Designing a nanobody against the sulfur reduction protein DsrE

The target is DsrE from Micrococcaceae, possibly one domain of it: MNHHLLLHLAGTGDGPQPNLEMAARIARNARAELPDWTIELVVQGPQVALLATGSELAQEVVSLVDAGFIVSACANSLRSAAVDGEGLAAGVRIVSAAVARLATAQMDGAAYIRV

The starting binder is a nanobody (VHH): DVQLVESGGGLVQAGGSLRLSCAASGFTVISVFMYWGRQAPGKGREWVSDIMGKRGSTYYASSVKGRFTISRDNAKNTLYLQMNNLKPEDTALYYCVKLGKSGKYGYKAVWGQGTQVTVSS

Backbone model:
């Protein structure tokens, strides 16, 4: 029986809020302490733009997926950020709304941490 | 040993259907995250669809929503992709991916070899 951890990255990453790069480090640290858990990073808000293949963090995103982390992008956030004409980094999945994904996963027993 | 074996690809006319299978071994499909991806000629890899959780919630790329249906058979430890109303732009190598722990050497994604789907006009 595998457990599921949801790490919810929302917001701009300004000031004390973690940005995507910090969220990636948090995910890796969580895996070190929770070795049998499935770990999913759900990205909502403007930082979804960093999940695109052309972003400054595209290689970090690819590295997360290749390392076995689930990376989910909120479709509503992608639309708001005008992420057009660029593909998402390989393996990034799209959910129609982050809130709905988070709610459904928690009903299935996932743990939730806002990062 | 973790293995993913895709099958069911082939040549089909536009408007036709194919059903892809991904037989998994070395882990239980319900216990990990798995998805179907594809890579068209000259293009990058694209996530297509996944099914998650005990409830079996399904997710689709916008380009395939309404035409493709993902499912799984937990007793056969197999992931499926029913592809209907196929279009030439669906031509690609289709593969399944498993994320999560793969033995004691790491958490790297495990990729199947893929099955070719070719849609003719």
């Amino acid at each position: 029986m595998n457990h599921h951890l949801l790490l919810h990255l929302a917001g701009t990453g300004d000031g004390p809020q973690p940005n995507l790069e910090m969220a990636a480090r948090i995910a890796r640290n969580a895996r070190a302490e929770l070795p049998d858990w499935t770990i999913e990073l759900v990205v909502q808000g403007p930082q979804v733009a960093l999940l695109a293949t052309g972003s400054e963090l595209a290689q970090e995103v690819v590295s997360l997926v290749d390392a076995g982390f689930i990376v989910s992008a909120c479709a509503n956030s992608l639309r708001s950020a005008a992420v057009d004409g660029e593909g998402l980094a390989a393996g990034v999945r799209i959910v129609s709304a982050a809130v709905a994904r988070l709610a459904t996963a928690q009903m299935d027993g996932a743990a939730y941490i806002r990062v | 040993d973790v293995q993913l074996v895709e099958s069911g690809g082939g040549l089909v006319q536009a408007g036709g259907s194919l059903r892809l299978s991904c037989a998994a071994s070395g882990f239980t499909v319900i216990s990990v995250f798995m998805y179907w991806g594809r890579q068209a000629p000259g293009k990058g890899r694209e996530w297509v669809s996944d099914i998650m959780g005990k409830r079996g919630s399904t997710y689709y790329a916008s380009s395939v929503k309404g035409r493709f249906t993902i499912s799984r058979d937990n007793a056969k430890n197999t992931l499926y992709l029913q592809m209907n109303n196929l279009k030439p732009e669906d031509t690609a190598l289709y593969y399944c991916v498993k994320l999560g722990k793969s033995g004691k050497y790491g958490y790297k994604a495990v990729w199947g070899q893929g099955t070719q789907v070719t849609v003719s006009s």

The site on DsrE centres on strand residues His4, Thr38, Ile70 and Arg93 to Val95. Around them lie the N-terminus, a loop bearing Pro35 and Asp36, and helices carrying Asp66, Thr104 and Asp108. Numbering runs sequentially along each chain and follows no antibody scheme. All structures here are predicted, and every verdict on binding is computed from them rather than measured.

Each variant is built on and compared with the reference, meaning the best design so far.

1. What happens when the starting binder takes Asp50Trp/Lys108Phe, in CDR2 and CDR3? Result: predicted affinity is lower, and the reference stays. Binder Asp50 forms a salt bridge with target Arg93, while binder Lys108 only grazes target Asp66 and Ala67. The variant cannot be placed reliably on the target. Losing the charge pair is a likely cause, though the two changes cannot be separated.

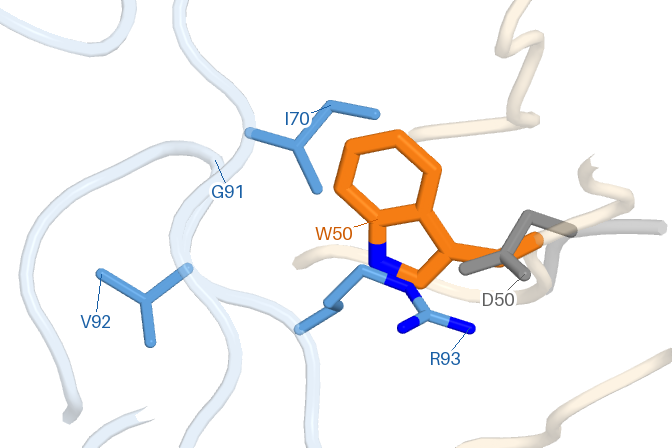
Asp50Trp is overlaid near target Ile70, Gly91, Val92 and Arg93, with the old side chain gray, the new one orange and target residues blue. Only one of the repeated predictions is pictured each time, with dashes for its possible hydrogen bonds; the text goes by what most predictions agree on, which may be fewer bonds.

2. How does Val29Phe, in CDR1, fare? Result: it outperforms the reference in silico and replaces it. Neither side chain keeps a contact with the target, so the effect is presumably indirect, perhaps through loop shape. Elsewhere, binder Arg45 and Ser57 gain hydrogen bonds to target Gly91 and Asp108, respectively, and binder Trp47 trades target Ile94 for Ile70. Binder Phe33 and Met52 lose some packing.

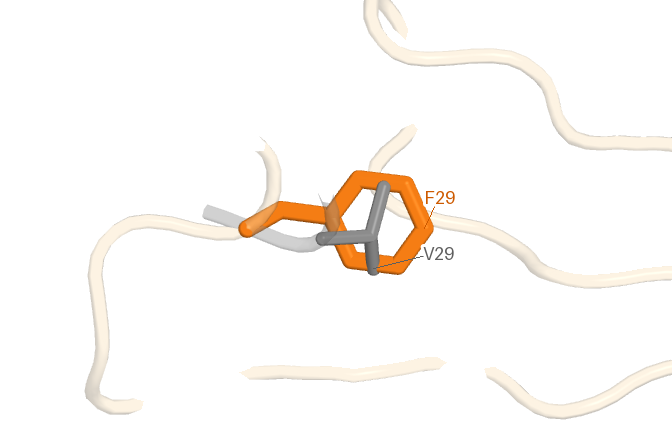
Val29Phe is shown in overlay, with no target residue near enough to draw.

3. What follows from Asp50Asn/Tyr59His, both in CDR2? Result: predicted affinity is far lower, and the pair is dropped. In the reference, Asp50 pairs with target Arg93, and Tyr59 lies across target Arg93, Ile94 and Val95, hydrogen bonding to the Ile94 backbone. No dependable pose emerges for the variant. Asparagine lacks the charge and histidine has less reach than tyrosine, so either could be responsible.

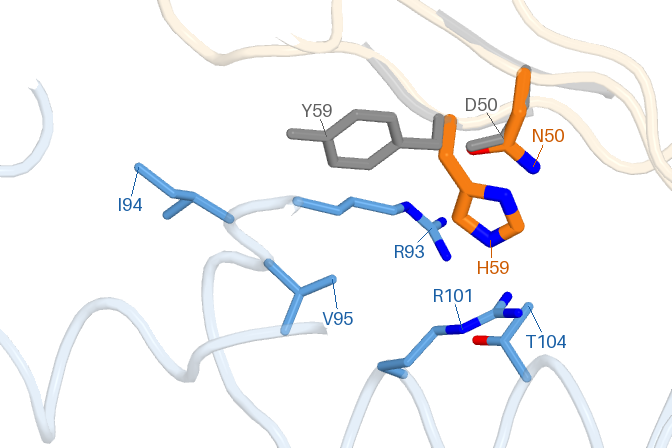
Asp50Asn/Tyr59His is overlaid beside target Arg93, Ile94 and Val95.

4. Does Lys101Arg, in CDR3, make a difference? Result: predicted affinity is higher, making this the reference. The lysine only brushes target Pro35, and the arginine lightly touches both Pro35 and Asp36. Binder Tyr107 stops packing against target Pro35. Arginine's broader charged group may suit the nearby acid, but such faint contacts explain little.

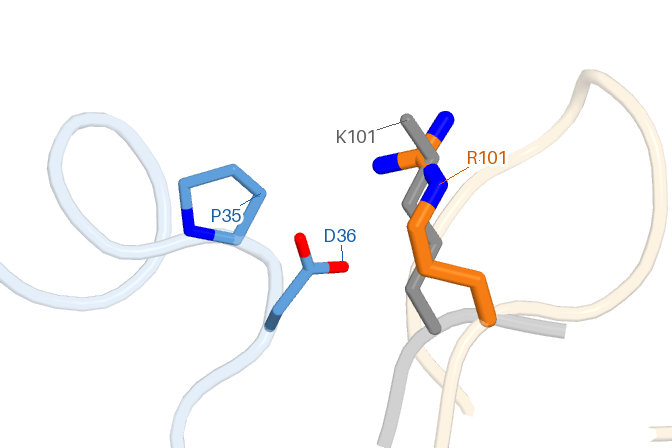
Lys101Arg is shown with target Pro35 and Asp36.

5. What does Tyr59Val do in CDR2? Result: the variant underperforms in silico and is set aside. Valine still rests against target Arg93, but gives up tyrosine's packing with target Ile94 and Val95 and its hydrogen bond to the Ile94 backbone. A short side chain without a hydroxyl covers less of this strand, which plausibly accounts for the drop.

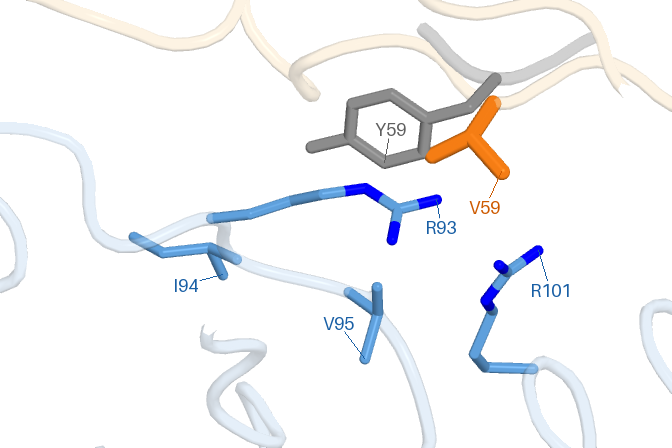
Tyr59Val is shown with target Arg93, Ile94, Val95 and Arg101.

6. How does the design respond to Met52Glu in CDR2? Result: predicted affinity is much lower, so Met52 stays. The methionine lies against target His4, whereas the glutamate variant has no trustworthy pose. A carboxylate may be costly to shield from water here, or may be repelled by nearby target Asp108.

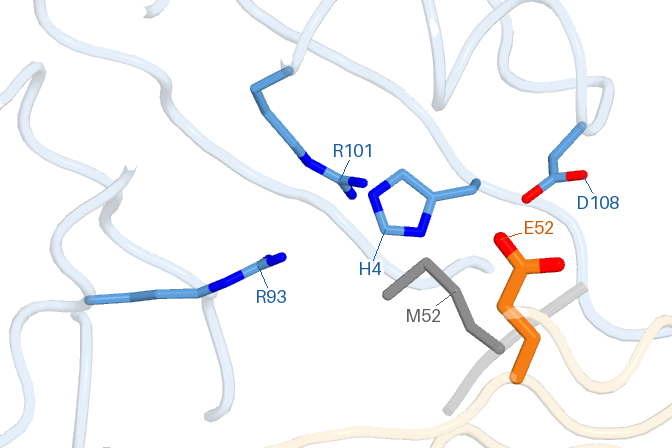
Met52Glu is overlaid among target His4, Arg93, Arg101 and Asp108.

7. What comes of Tyr59Val/Gly106Ser, spanning CDR2 and CDR3? Result: it underperforms by a wide margin in silico and is discarded. Tyrosine's packing and hydrogen bond give way to glancing contacts with target Arg93, Val95 and Arg101. Binder Arg45 loses a salt bridge to target Asp66, although binder Arg101 gains packing with target Pro35. Binder position 106 has no lasting contact in either form. Since the pair fares worse than Tyr59Val alone, serine may disturb a loop shape that glycine allows.

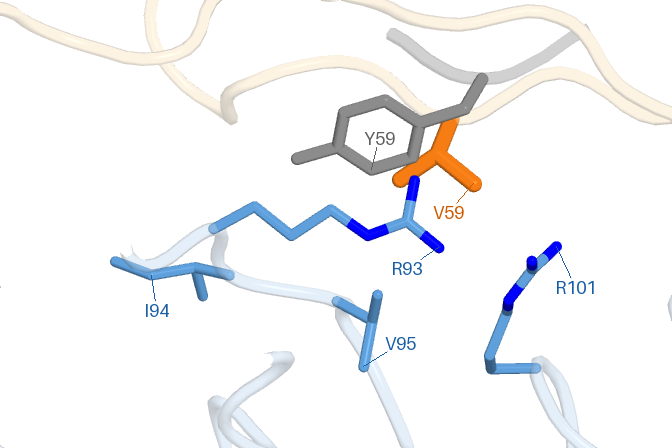
The Tyr59Val change of this pair appears with target Arg93, Ile94, Val95 and Arg101.

8. Where does Leu99Tyr/Ala109Val, within CDR3, lead? Result: to far lower predicted affinity, leaving the reference as it is. Binder Leu99 sits against target Gly68 and Ile70, and Ala109 shares a backbone hydrogen bond with target Asp66. With both side chains enlarged, the binder's placement becomes uncertain. Crowding is plausible, but cannot be pinned on either change.

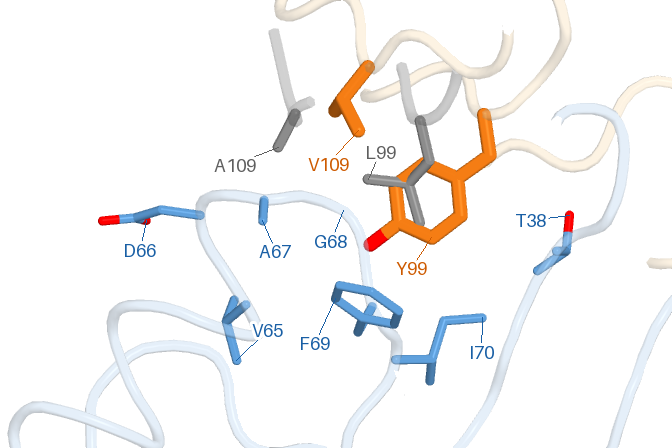
Leu99Tyr/Ala109Val is shown with target Thr38 and Val65 through Ile70.

9. What is the effect of Asp50Ile in CDR2? Result: the variant underperforms severely in silico, and Asp50 is retained. Isoleucine cannot form the salt bridge with target Arg93, and no reliable complex is predicted. All three variants that remove this aspartate fare worse, suggesting that Arg93 needs an acidic partner.

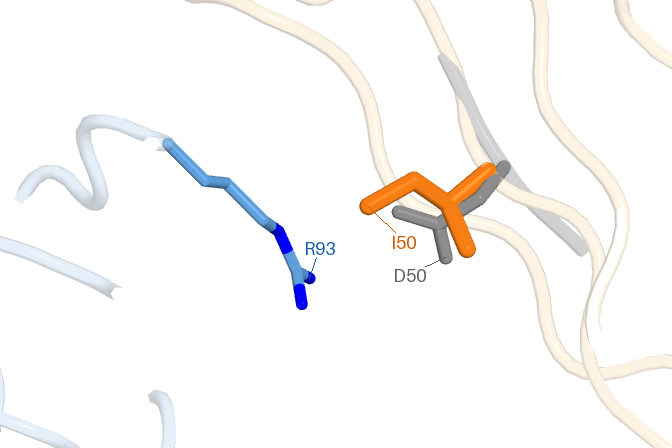
Asp50Ile is overlaid next to target Arg93.

10. How does Tyr59Trp, in CDR2, compare? Result: its predicted affinity is lower, and the reference holds. Tryptophan keeps the packing with target Arg93 and Val95, but neither packs against Ile94 nor bonds to its backbone. Binder Ala109 also loses its backbone bond to target Asp66. A larger ring apparently does not stand in for tyrosine's shape and hydroxyl.

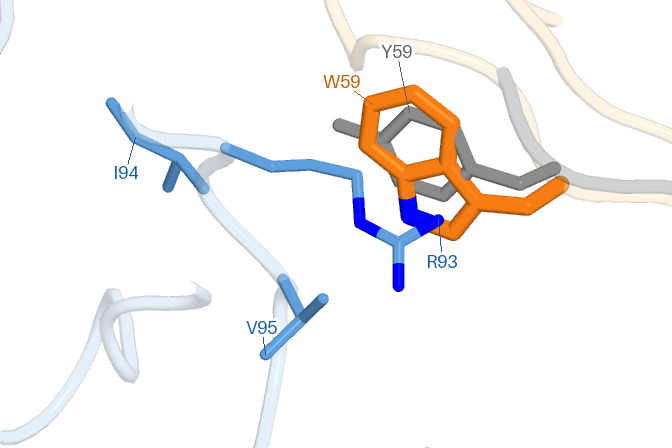
Tyr59Trp is shown with target Arg93, Ile94 and Val95.

11. What happens with Tyr59Val/Ala109Pro, in CDR2 and CDR3? Result: the pair outperforms in silico, and both changes enter the reference. Val59 keeps only target Arg93 from tyrosine's contacts. Proline, which has no backbone NH, exchanges alanine's hydrogen bond to target Asp66 for packing against Asp66 and Gly68. Binder Phe33, Met52 and Arg55 gain contacts with target His4, Ala105 and Asp108, respectively, while framework salt bridges to target Glu86 and Asp66 disappear. Because Tyr59Val alone loses to the same reference, proline appears to supply the gain, perhaps by stiffening CDR3.

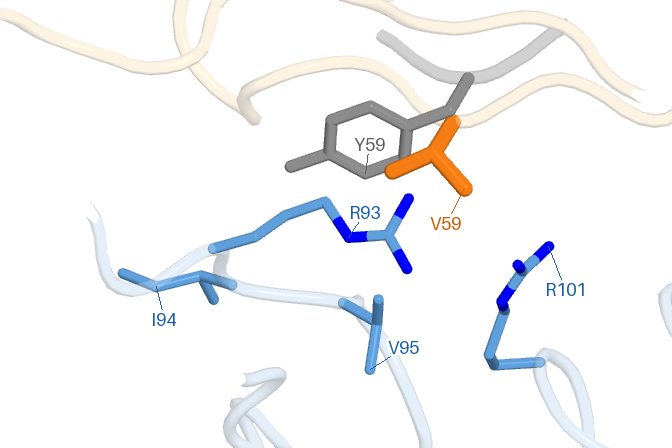
The Tyr59Val change of this pair appears with target Arg93, Ile94, Val95 and Arg101.

12. Does Val32Leu/Arg55Lys, in CDR1 and CDR2, make a difference? Result: predicted affinity is about the same, and the reference is kept. Binder position 32 skims target Asn2 either way. Arg55 packs and hydrogen bonds with target Met107 and Asp108, whereas lysine makes no consistent contact, and binder Ser57 loses contacts too. These interactions may be worth little, unless Leu32 compensates in a way the contacts do not show.

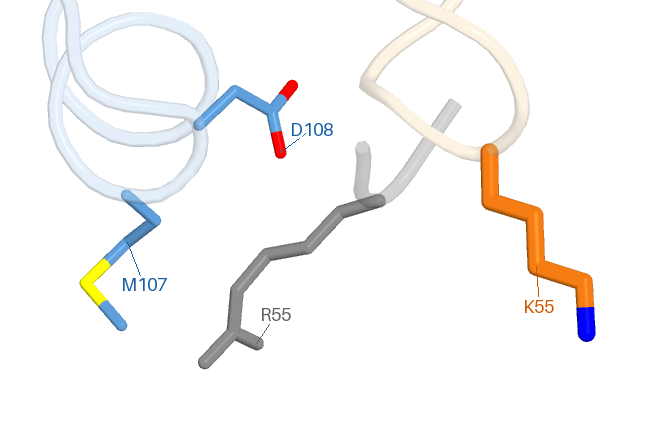
Arg55Lys is shown with target Met107 and Asp108.

13. What does Leu99Gln do in CDR3? Result: it underperforms heavily in silico and is not kept. Leucine packs against target Ile70, while glutamine merely grazes target Thr38. Binder Trp47 also loses target Ile70, and binder Val59 loses target Arg93. New contacts elsewhere, including a salt bridge to target Glu86, do not compensate. A polar amide seems poorly suited to this hydrophobic spot.

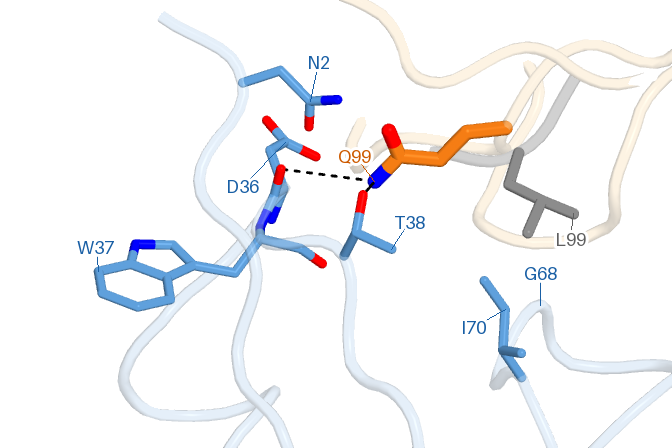
Leu99Gln is shown with target residues including Thr38, Gly68 and Ile70.

14. How does Leu99Gly fare at the same position? Result: predicted affinity is far lower, so leucine remains. Glycine has no side chain to lay against target Ile70, and the prediction settles on no clear pose. Together with the glutamine variant, this points to a need for nonpolar bulk here.

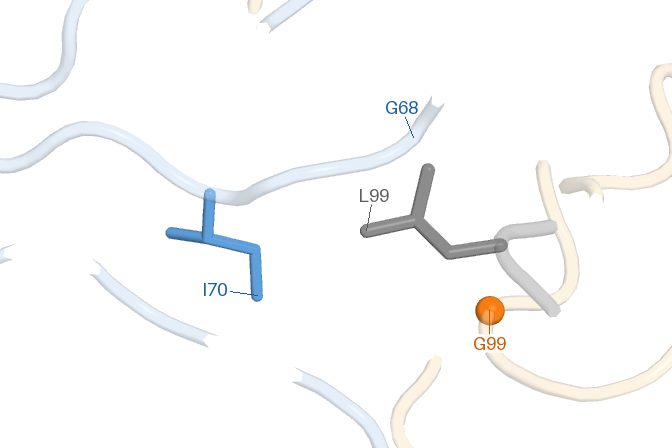
Leu99Gly is shown with target Gly68 and Ile70.

15. What follows from Arg101Val in the binder's CDR3? Result: the variant greatly underperforms in silico and is dropped. In the current reference, this arginine packs against target Pro35 and forms a salt bridge with Asp36. Valine touches target Asp36 but offers it no counter-charge, and binder Phe33 loses target His4 and Thr38. Length and positive charge probably both matter.

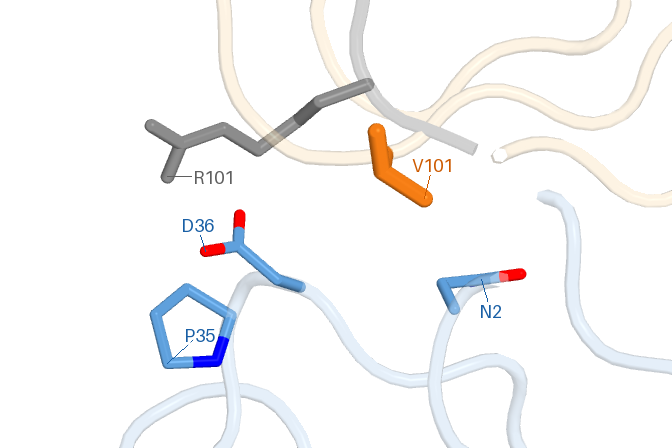
Binder Arg101Val is shown with target Asn2, Pro35 and Asp36.

16. What is the effect of Tyr107Asp in CDR3? Result: much lower predicted affinity, and the reference stands. The tyrosine lies against target Arg31 and Pro35 and hydrogen bonds to the Pro35 backbone. The aspartate variant cannot be positioned with confidence. An acid near an arginine may look attractive, but the ring's surface and reach seem to count for more.

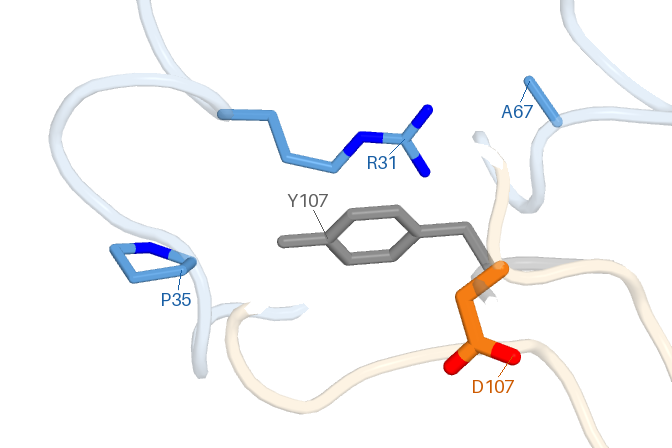
Tyr107Asp is shown with target Arg31, Pro35 and Ala67.

17. How does the design respond to Ser31His in CDR1? Result: it outperforms in silico and becomes the reference. Serine barely reaches target Met1 and Asn2, whereas His31 makes two hydrogen bonds with Asn2, one of them between backbones. Binder Lys43 regains its salt bridge to target Glu86, while binder Arg55 releases target Asp108 and Ser57 loses its bond to target Thr104. Histidine may help align CDR1 with the target's N-terminus.

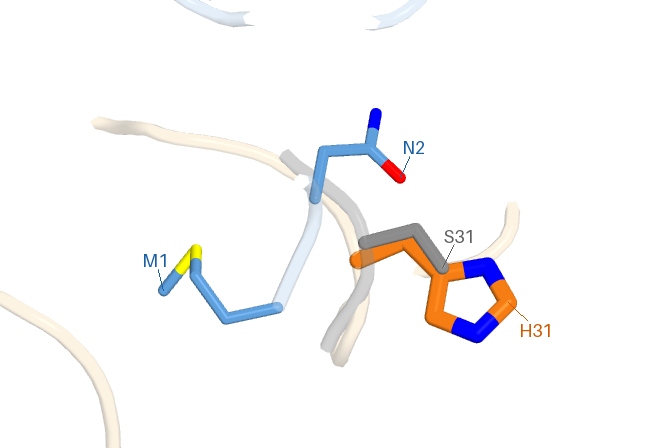
Ser31His is shown with target Met1 and Asn2.

18. What comes of Gly53Asp/Gly56Lys in CDR2? Result: predicted affinity is lower, and neither change is kept. Asp53 loses glycine's faint contact with target Met1, and Lys56 only brushes target Thr104 in addition to Asp108. Binder Ile30 and His31 lose their backbone pairing with target Met1 and Asn2, and Ser57 swaps a hydrogen bond to target Asp108 for one to target Arg101. Replacing either glycine may reshape the loop and unseat CDR1.

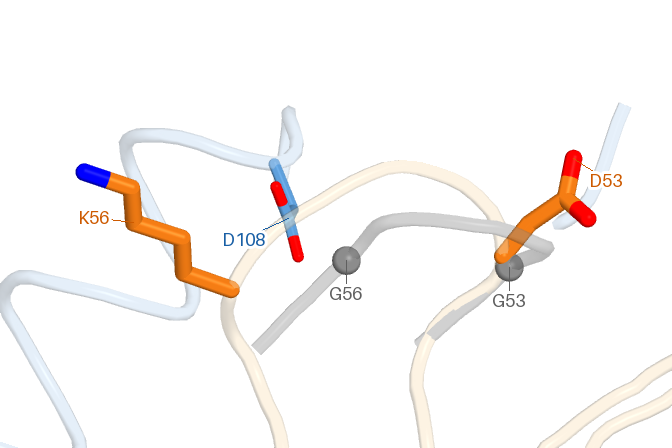
Gly53Asp/Gly56Lys is shown in overlay near target Asp108.

19. Where does Ser57Trp/Leu99Glu, in CDR2 and CDR3, lead? Result: it underperforms sharply in silico and is set aside. Binder Ser57 fits against target Thr104 and hydrogen bonds to Asp108, while Leu99 covers target Ile70. The variant yields no credible pose. A bulky ring in a small polar niche and a charge on a hydrophobic patch could each do harm, and their shares are unknown.

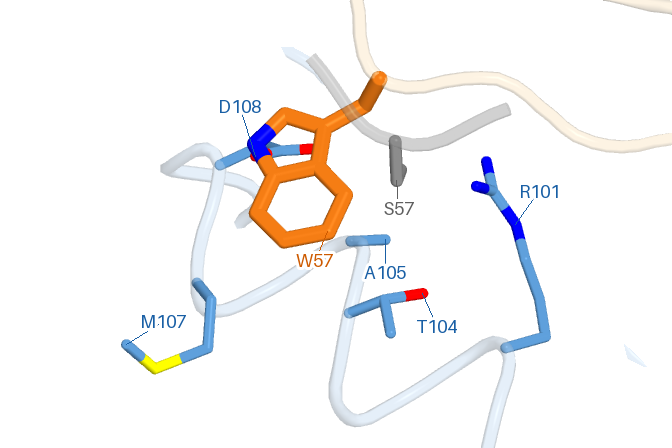
Ser57Trp is overlaid among target Arg101, Thr104, Ala105, Met107 and Asp108.

The best design overall carries Val29Phe/Ser31His/Tyr59Val/Lys101Arg/Ala109Pro, and its predicted affinity is far higher than that of the start: DVQLVESGGGLVQAGGSLRLSCAASGFTFIHVFMYWGRQAPGKGREWVSDIMGKRGSTVYASSVKGRFTISRDNAKNTLYLQMNNLKPEDTALYYCVKLGRSGKYGYKPVWGQGTQVTVSS

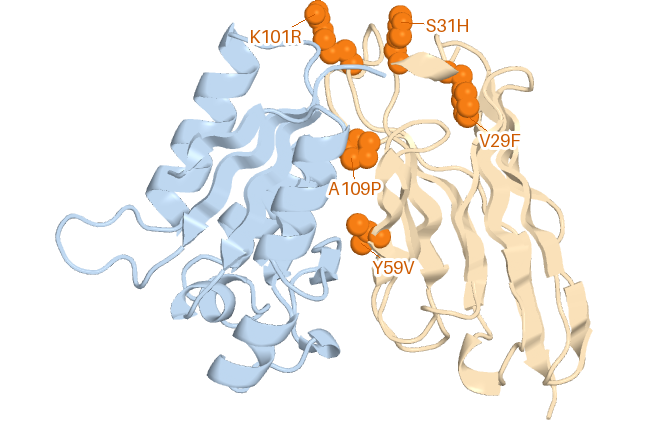
The final complex shows the target in pale blue and the binder in pale orange, with side chains that differ from the start as orange spheres.

In this confidently modelled complex, binder Phe33, Trp47 and Leu99 surround target Ile70, and Asp50 pairs with target Arg93. The predictions favor keeping that core, with an acid at binder position 50 and a leucine-like side chain at 99. Around it they favor nonpolar Met52 against target His4 and Ala105, arginine at 101 facing target Asp36, and Tyr107 over target Arg31 and Pro35.

At the edges, they favor binder His31 beside the target's N-terminus, Pro109 against target Asp66 and Gly68, and Phe29, which seems to act indirectly. Binder Ser57 supplies hydrogen bonds to target Asp108, though it is never changed alone. At position 59, tyrosine beats both single replacements, and valine comes out ahead only alongside Pro109. The predictions argue against removing the charge at 50 or 101, placing an acid at 52 or 107, and making 99 polar or tiny. Less certainly, they also favor leaving the loop glycines at 53, 56 and 106 in place.